# Redesigning a nanobody against an archaeal DUF371 protein

The target is a DUF371 domain-containing protein from Archaea.

Target sequence: MKNNSLYEVIFAHGHKNILASHKTTIEFTKDLELSKKGDCIVAVASSKSLIELNDEFKKRLKKNNSKLAIIIEIEGLTEKIIANGTPKLLLSNTREIVIRKSDYIDDRTLAIKADKAACDLSANLRKKLKDPKKIVKITLWIN

Starting nanobody, numbered sequentially rather than by an antibody scheme: QVQLQESGGGLVQPGGSLRLSCAASGTISNIQMLGWYRQAPGKERELVASITRAGSPYYAESVEGRFTISRDNVKNTLYLQMNSLKPEDTAMYYCRDFQSDSWGQGTQVTVSS

Every structure and outcome here is a computed prediction, and none rests on a binding measurement.

1. The change F98Y, in the nanobody's CDR3, ranked far worse than the starting design. Phe98 had rested against the target's Phe11 and Ile135, a nonpolar pair well suited to a plain aromatic ring. With tyrosine there, the complex could no longer be modelled reliably. The only addition was a hydroxyl, so the site may have lacked either the room or a polar partner for it.

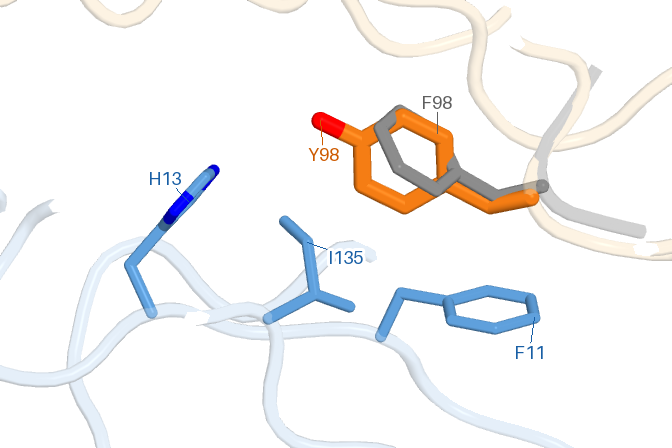
F98Y near the target's Phe11, His13 and Ile135, with the old side chain in gray, the new one in orange and target residues in blue. Each close-up shows one of several predicted models, with close polar atoms joined by dashes; the text goes by what most predictions agree on, which may be fewer bonds.

2. M33S, in CDR1, was predicted to weaken binding sharply. The binder's Met33 had lain against the target's Phe11, where a long, flexible, hydrophobic side chain can mold itself to the ring. The serine variant had no dependable docked structure. Being short and polar, serine probably left that surface uncovered.

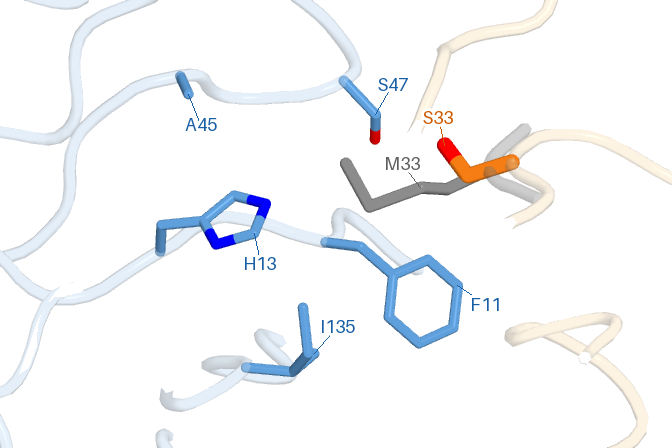
M33S laid onto the earlier design's pose, near the target's Phe11, His13, Ala45, Ser47 and Ile135.

3. With F98W, the design ranked far lower than the start. The fit of CDR3's Phe98 against the target's Phe11 and Ile135 gave way to an uncertain binding arrangement. Tryptophan and tyrosine are both larger than phenylalanine and both carry a polar group, which suggested a snug, nonpolar site.

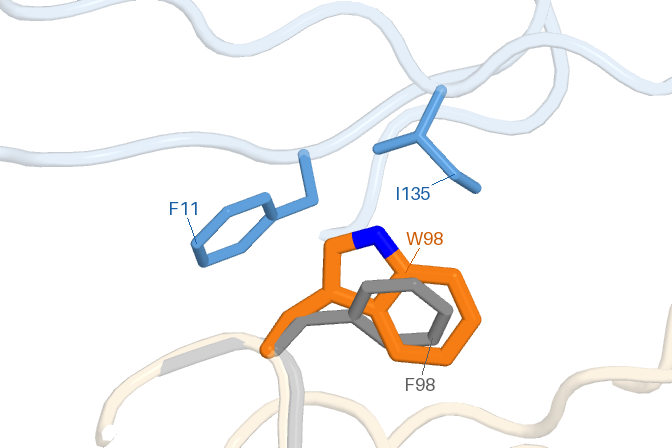
F98W laid onto the earlier design's pose, beside the target's Phe11 and Ile135.

4. Q32L, in CDR1, was predicted to be harmful, and the starting design remained the current lead. The binder's Gln32 had hydrogen-bonded to the target's Ser47 and the backbone of Val9, while leaning on Phe11 and Lys48. Leucine kept only the contact with Lys48. A branched hydrocarbon was likely a poor match for this partly polar patch.

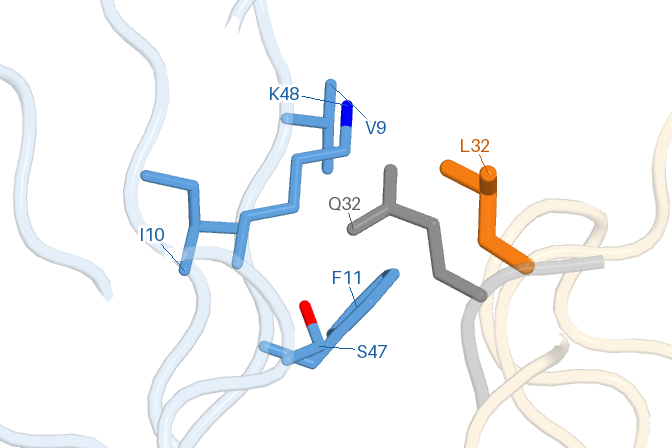
Q32L among the target's Val9, Ile10, Phe11, Ser47 and Lys48.

5. Y58F, in CDR2, ranked better and became the current lead. The binder's Tyr58 had touched the target's His13, Ala45 and Pro132 and formed hydrogen bonds to the backbone at Gly14 and Pro132. Phe58 kept only the packing against His13 and Pro132, so the contacts alone did not explain the gain. One possibility is that the hydroxyl's bonds did not repay the cost of pulling it out of water.

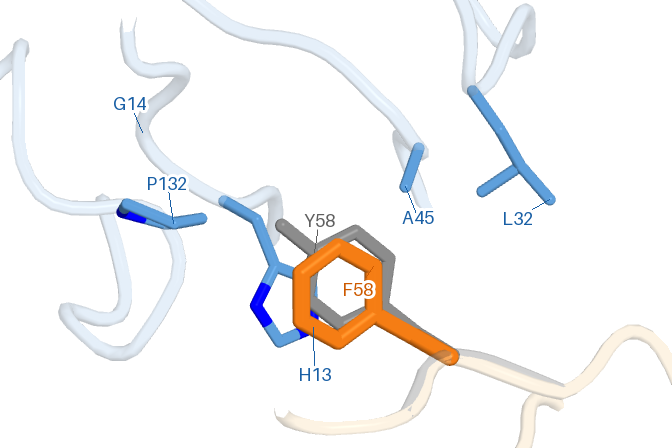
Y58F with the target's His13, Gly14, Leu32, Ala45 and Pro132.

6. Q32L, now added to the lead carrying Phe58, ranked lower than that lead. Here the binder's Gln32 had touched the target's Phe11 and hydrogen-bonded to Ser47 and the Val9 backbone. Leu32 met only Phe11. Leucine had thus found a different neighbor than in variant 4 with the same outcome, suggesting that hydrophobic contact was not enough at this position.

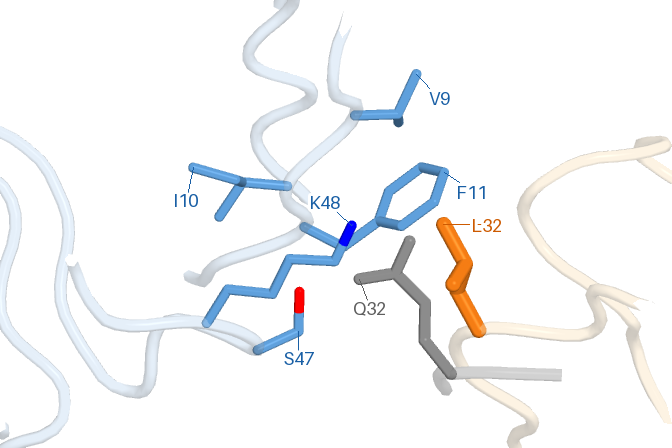
Q32L in the Phe58 background, near the target's Val9, Phe11, Ser47 and Lys48.

7. The CDR2 change T52P was predicted to strengthen binding, and it joined Y58F in the current lead. Threonine and proline both sat against the target's Ser47, and the binder's Gln32 gained a packing contact with that same serine. Proline restricts the backbone and offers a compact nonpolar ring. It may have steadied the loop in a shape that suited this surface.

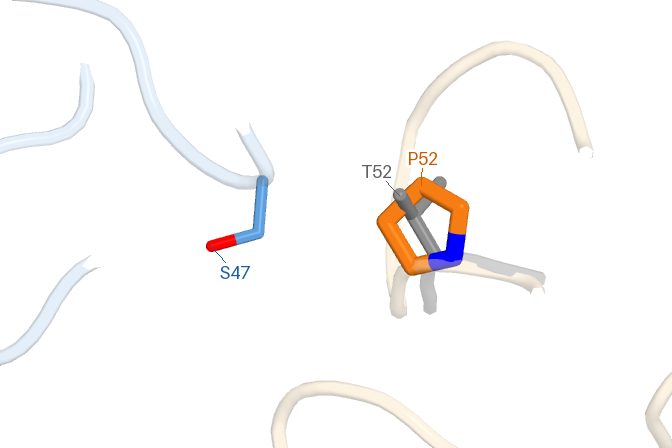
T52P next to the target's Ser47.

8. Restoring tyrosine with F58Y ranked worse than the current lead. Like Phe58, the binder's Tyr58 lay against the target's His13 and Pro132, and it added a hydrogen bond to the Pro132 backbone. Elsewhere, the binder's Gln32 lost its packing against the target's Ser47 and Lys48. Phenylalanine had now outranked tyrosine in two backgrounds, a reminder that an extra hydrogen bond need not improve a design.

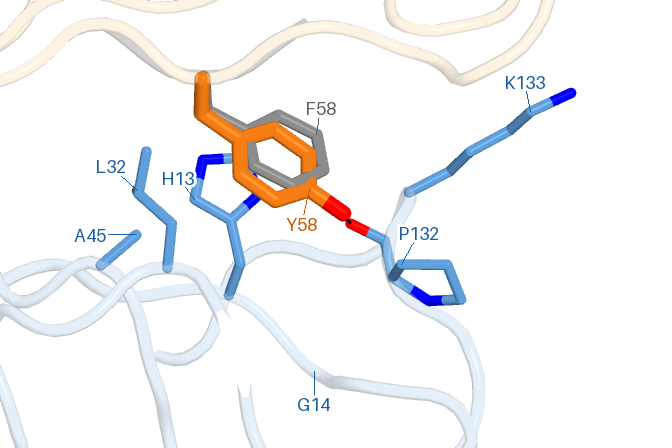
F58Y near the target's His13, Gly14, Pro132 and Lys133.

9. F58W ranked higher, making the design with Pro52 and Trp58 the current lead. Tryptophan preserved phenylalanine's contacts with the target's His13 and Pro132 and extended them to Lys133. The binder's framework residue Leu47 also came into contact with the target's Ile135. The broader ring system probably covered more of this surface, including the hydrocarbon part of the lysine, without bringing back tyrosine's hydroxyl.

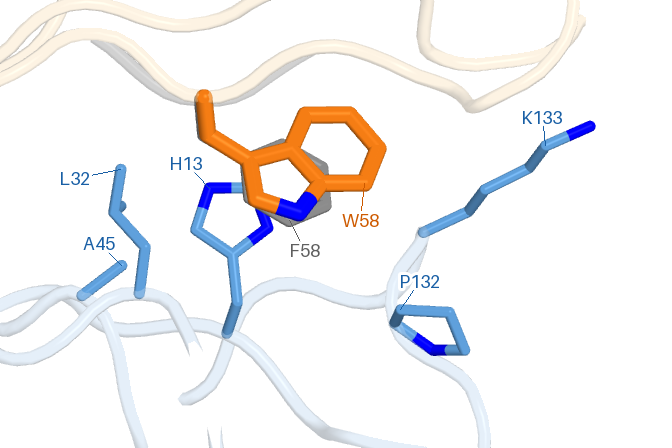
F58W with the target's His13, Leu32, Ala45, Pro132 and Lys133.

10. S56F, in CDR2, was predicted to be harmless but no real help, so it was not kept. The binder's Ser56 had only grazed the target's Leu32, whereas phenylalanine settled against it. The pairing was chemically sensible, but it may have been too peripheral to matter.

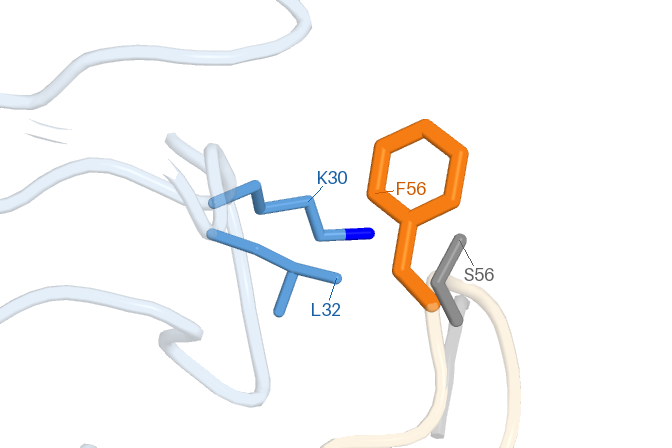
S56F beside the target's Lys30 and Leu32.

11. The variant with P52K ranked lower than the current lead. Lysine still touched the target's Ser47, as proline had. However, the binder's Met33 lost contact with that serine, and its Gln99 lost contact with the target's Phe11. Trading a rigid ring for a long, charged chain may have loosened CDR2 and altered how the other loops sat.

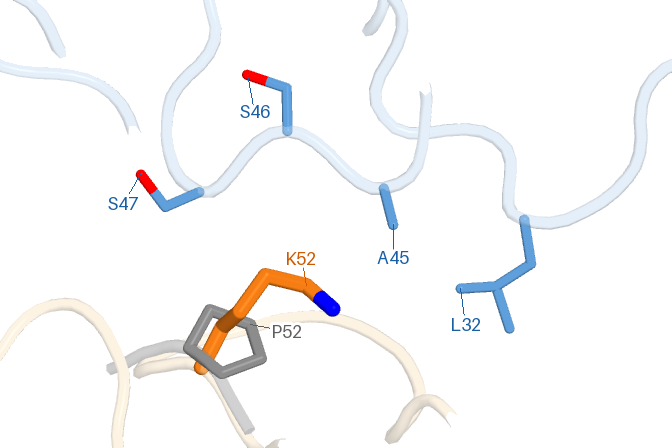
P52K near the target's Leu32, Ala45, Ser46 and Ser47.

12. S50H, in CDR2, was predicted to be very harmful. The binder's Ser50 had formed a hydrogen bond with the target's His13, and the histidine variant yielded no trustworthy model of the complex. Histidine can also form hydrogen bonds, but its ring was probably too bulky to do so from the same spot.

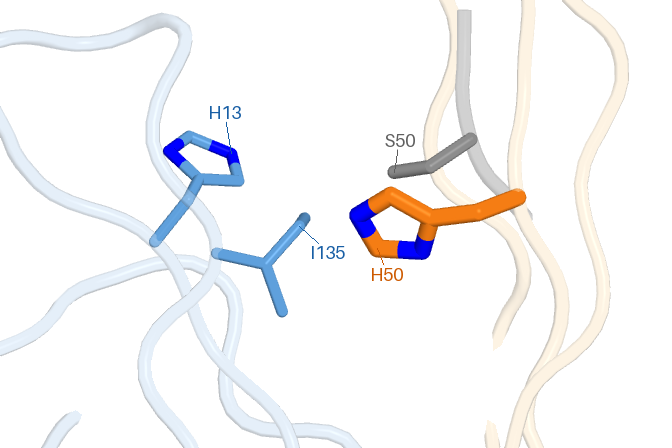
S50H near the target's His13 and Ile135.

13. After P57R, also in CDR2, the design ranked about level with the current lead, which was retained. The binder's Pro57 had made only glancing contact with the target's Leu32, and arginine did no more. Such different side chains faring alike suggested that this position contributed little to the interface.

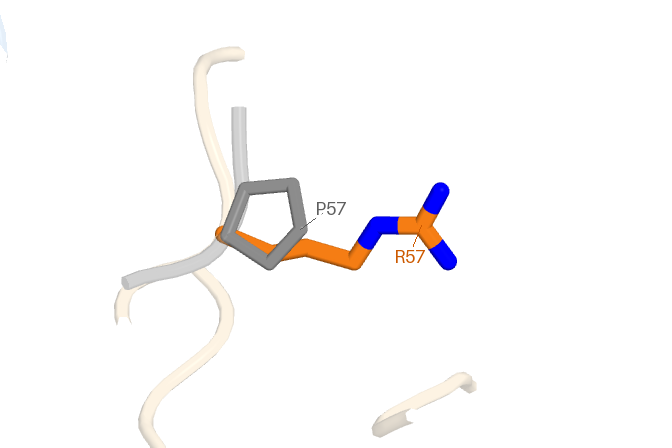
P57R, with no target residue close enough to be drawn.

14. Q32S left the ranking essentially unchanged and was not carried forward. The binder's Gln32 had hydrogen-bonded to the target's Ser47 and Val9 backbone and packed against Phe11 and Lys48. Serine merely brushed Phe11, and the binder's Leu47 lost contact with the target's Lys133. The contacts did not explain why these losses cost so little. Glutamine's bonds appeared dispensable, so leucine's poorer showing may have come from its branched, nonpolar bulk.

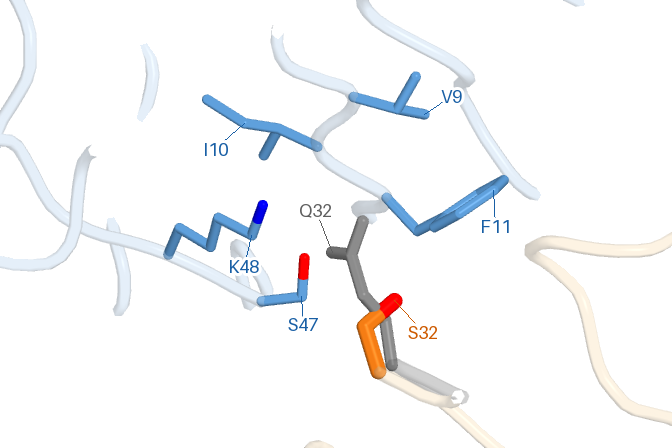
Q32S among the target's Val9, Ile10, Phe11, Ser47 and Lys48.

15. S50G ranked far worse than the current lead. Glycine removed the hydroxyl that had linked the binder's Ser50 to the target's His13, and the placement of the nanobody became unreliable. It may also have made the backbone more flexible. Since both a larger and a smaller residue had fared badly, this position seemed to need a polar group of about serine's reach.

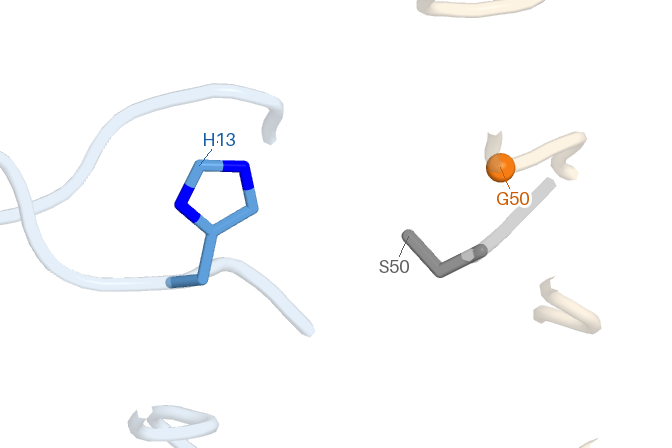
S50G beside the target's His13.

The best design overall was variant 9, which differed from the start by T52P and Y58W, the latter reached by way of phenylalanine. It ranked far better than the starting nanobody, and its interface was predicted with confidence.

Final sequence: QVQLQESGGGLVQPGGSLRLSCAASGTISNIQMLGWYRQAPGKERELVASIPRAGSPWYAESVEGRFTISRDNVKNTLYLQMNSLKPEDTAMYYCRDFQSDSWGQGTQVTVSS

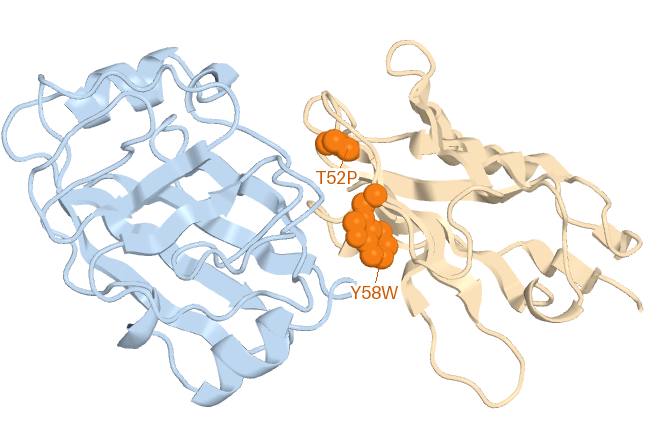
The final complex, with the target in pale blue, the binder in pale orange and the side chains that differ from the start as orange spheres.

For this target, the predictions favor a binder that covers Phe11 and Ile135 with well-fitted nonpolar side chains and offers His13 a small hydrogen-bonding partner. On the nanobody, that means phenylalanine at 98, methionine at 33 and serine at 50, where every replacement tried ranked far worse. They also favor a broad aromatic at binder position 58, over the target's His13, Pro132 and Lys133, with tryptophan ahead of phenylalanine and tyrosine last. At binder position 52, a compact, rigid proline is preferred against the target's Ser47.

Binder position 32 appears to suit a polar residue, either glutamine or serine, while 56 and 57 were indifferent to the changes tried. The final model also has the binder's Glu46 in a salt bridge with the target's Lys133, its Leu47 against Lys133 and Ile135, and its Gln99 against Phe11, though none of these was varied. The predictions argue against enlarging Phe98, shrinking Met33 to serine, resizing Ser50, or placing leucine at 32, lysine at 52 or tyrosine at 58.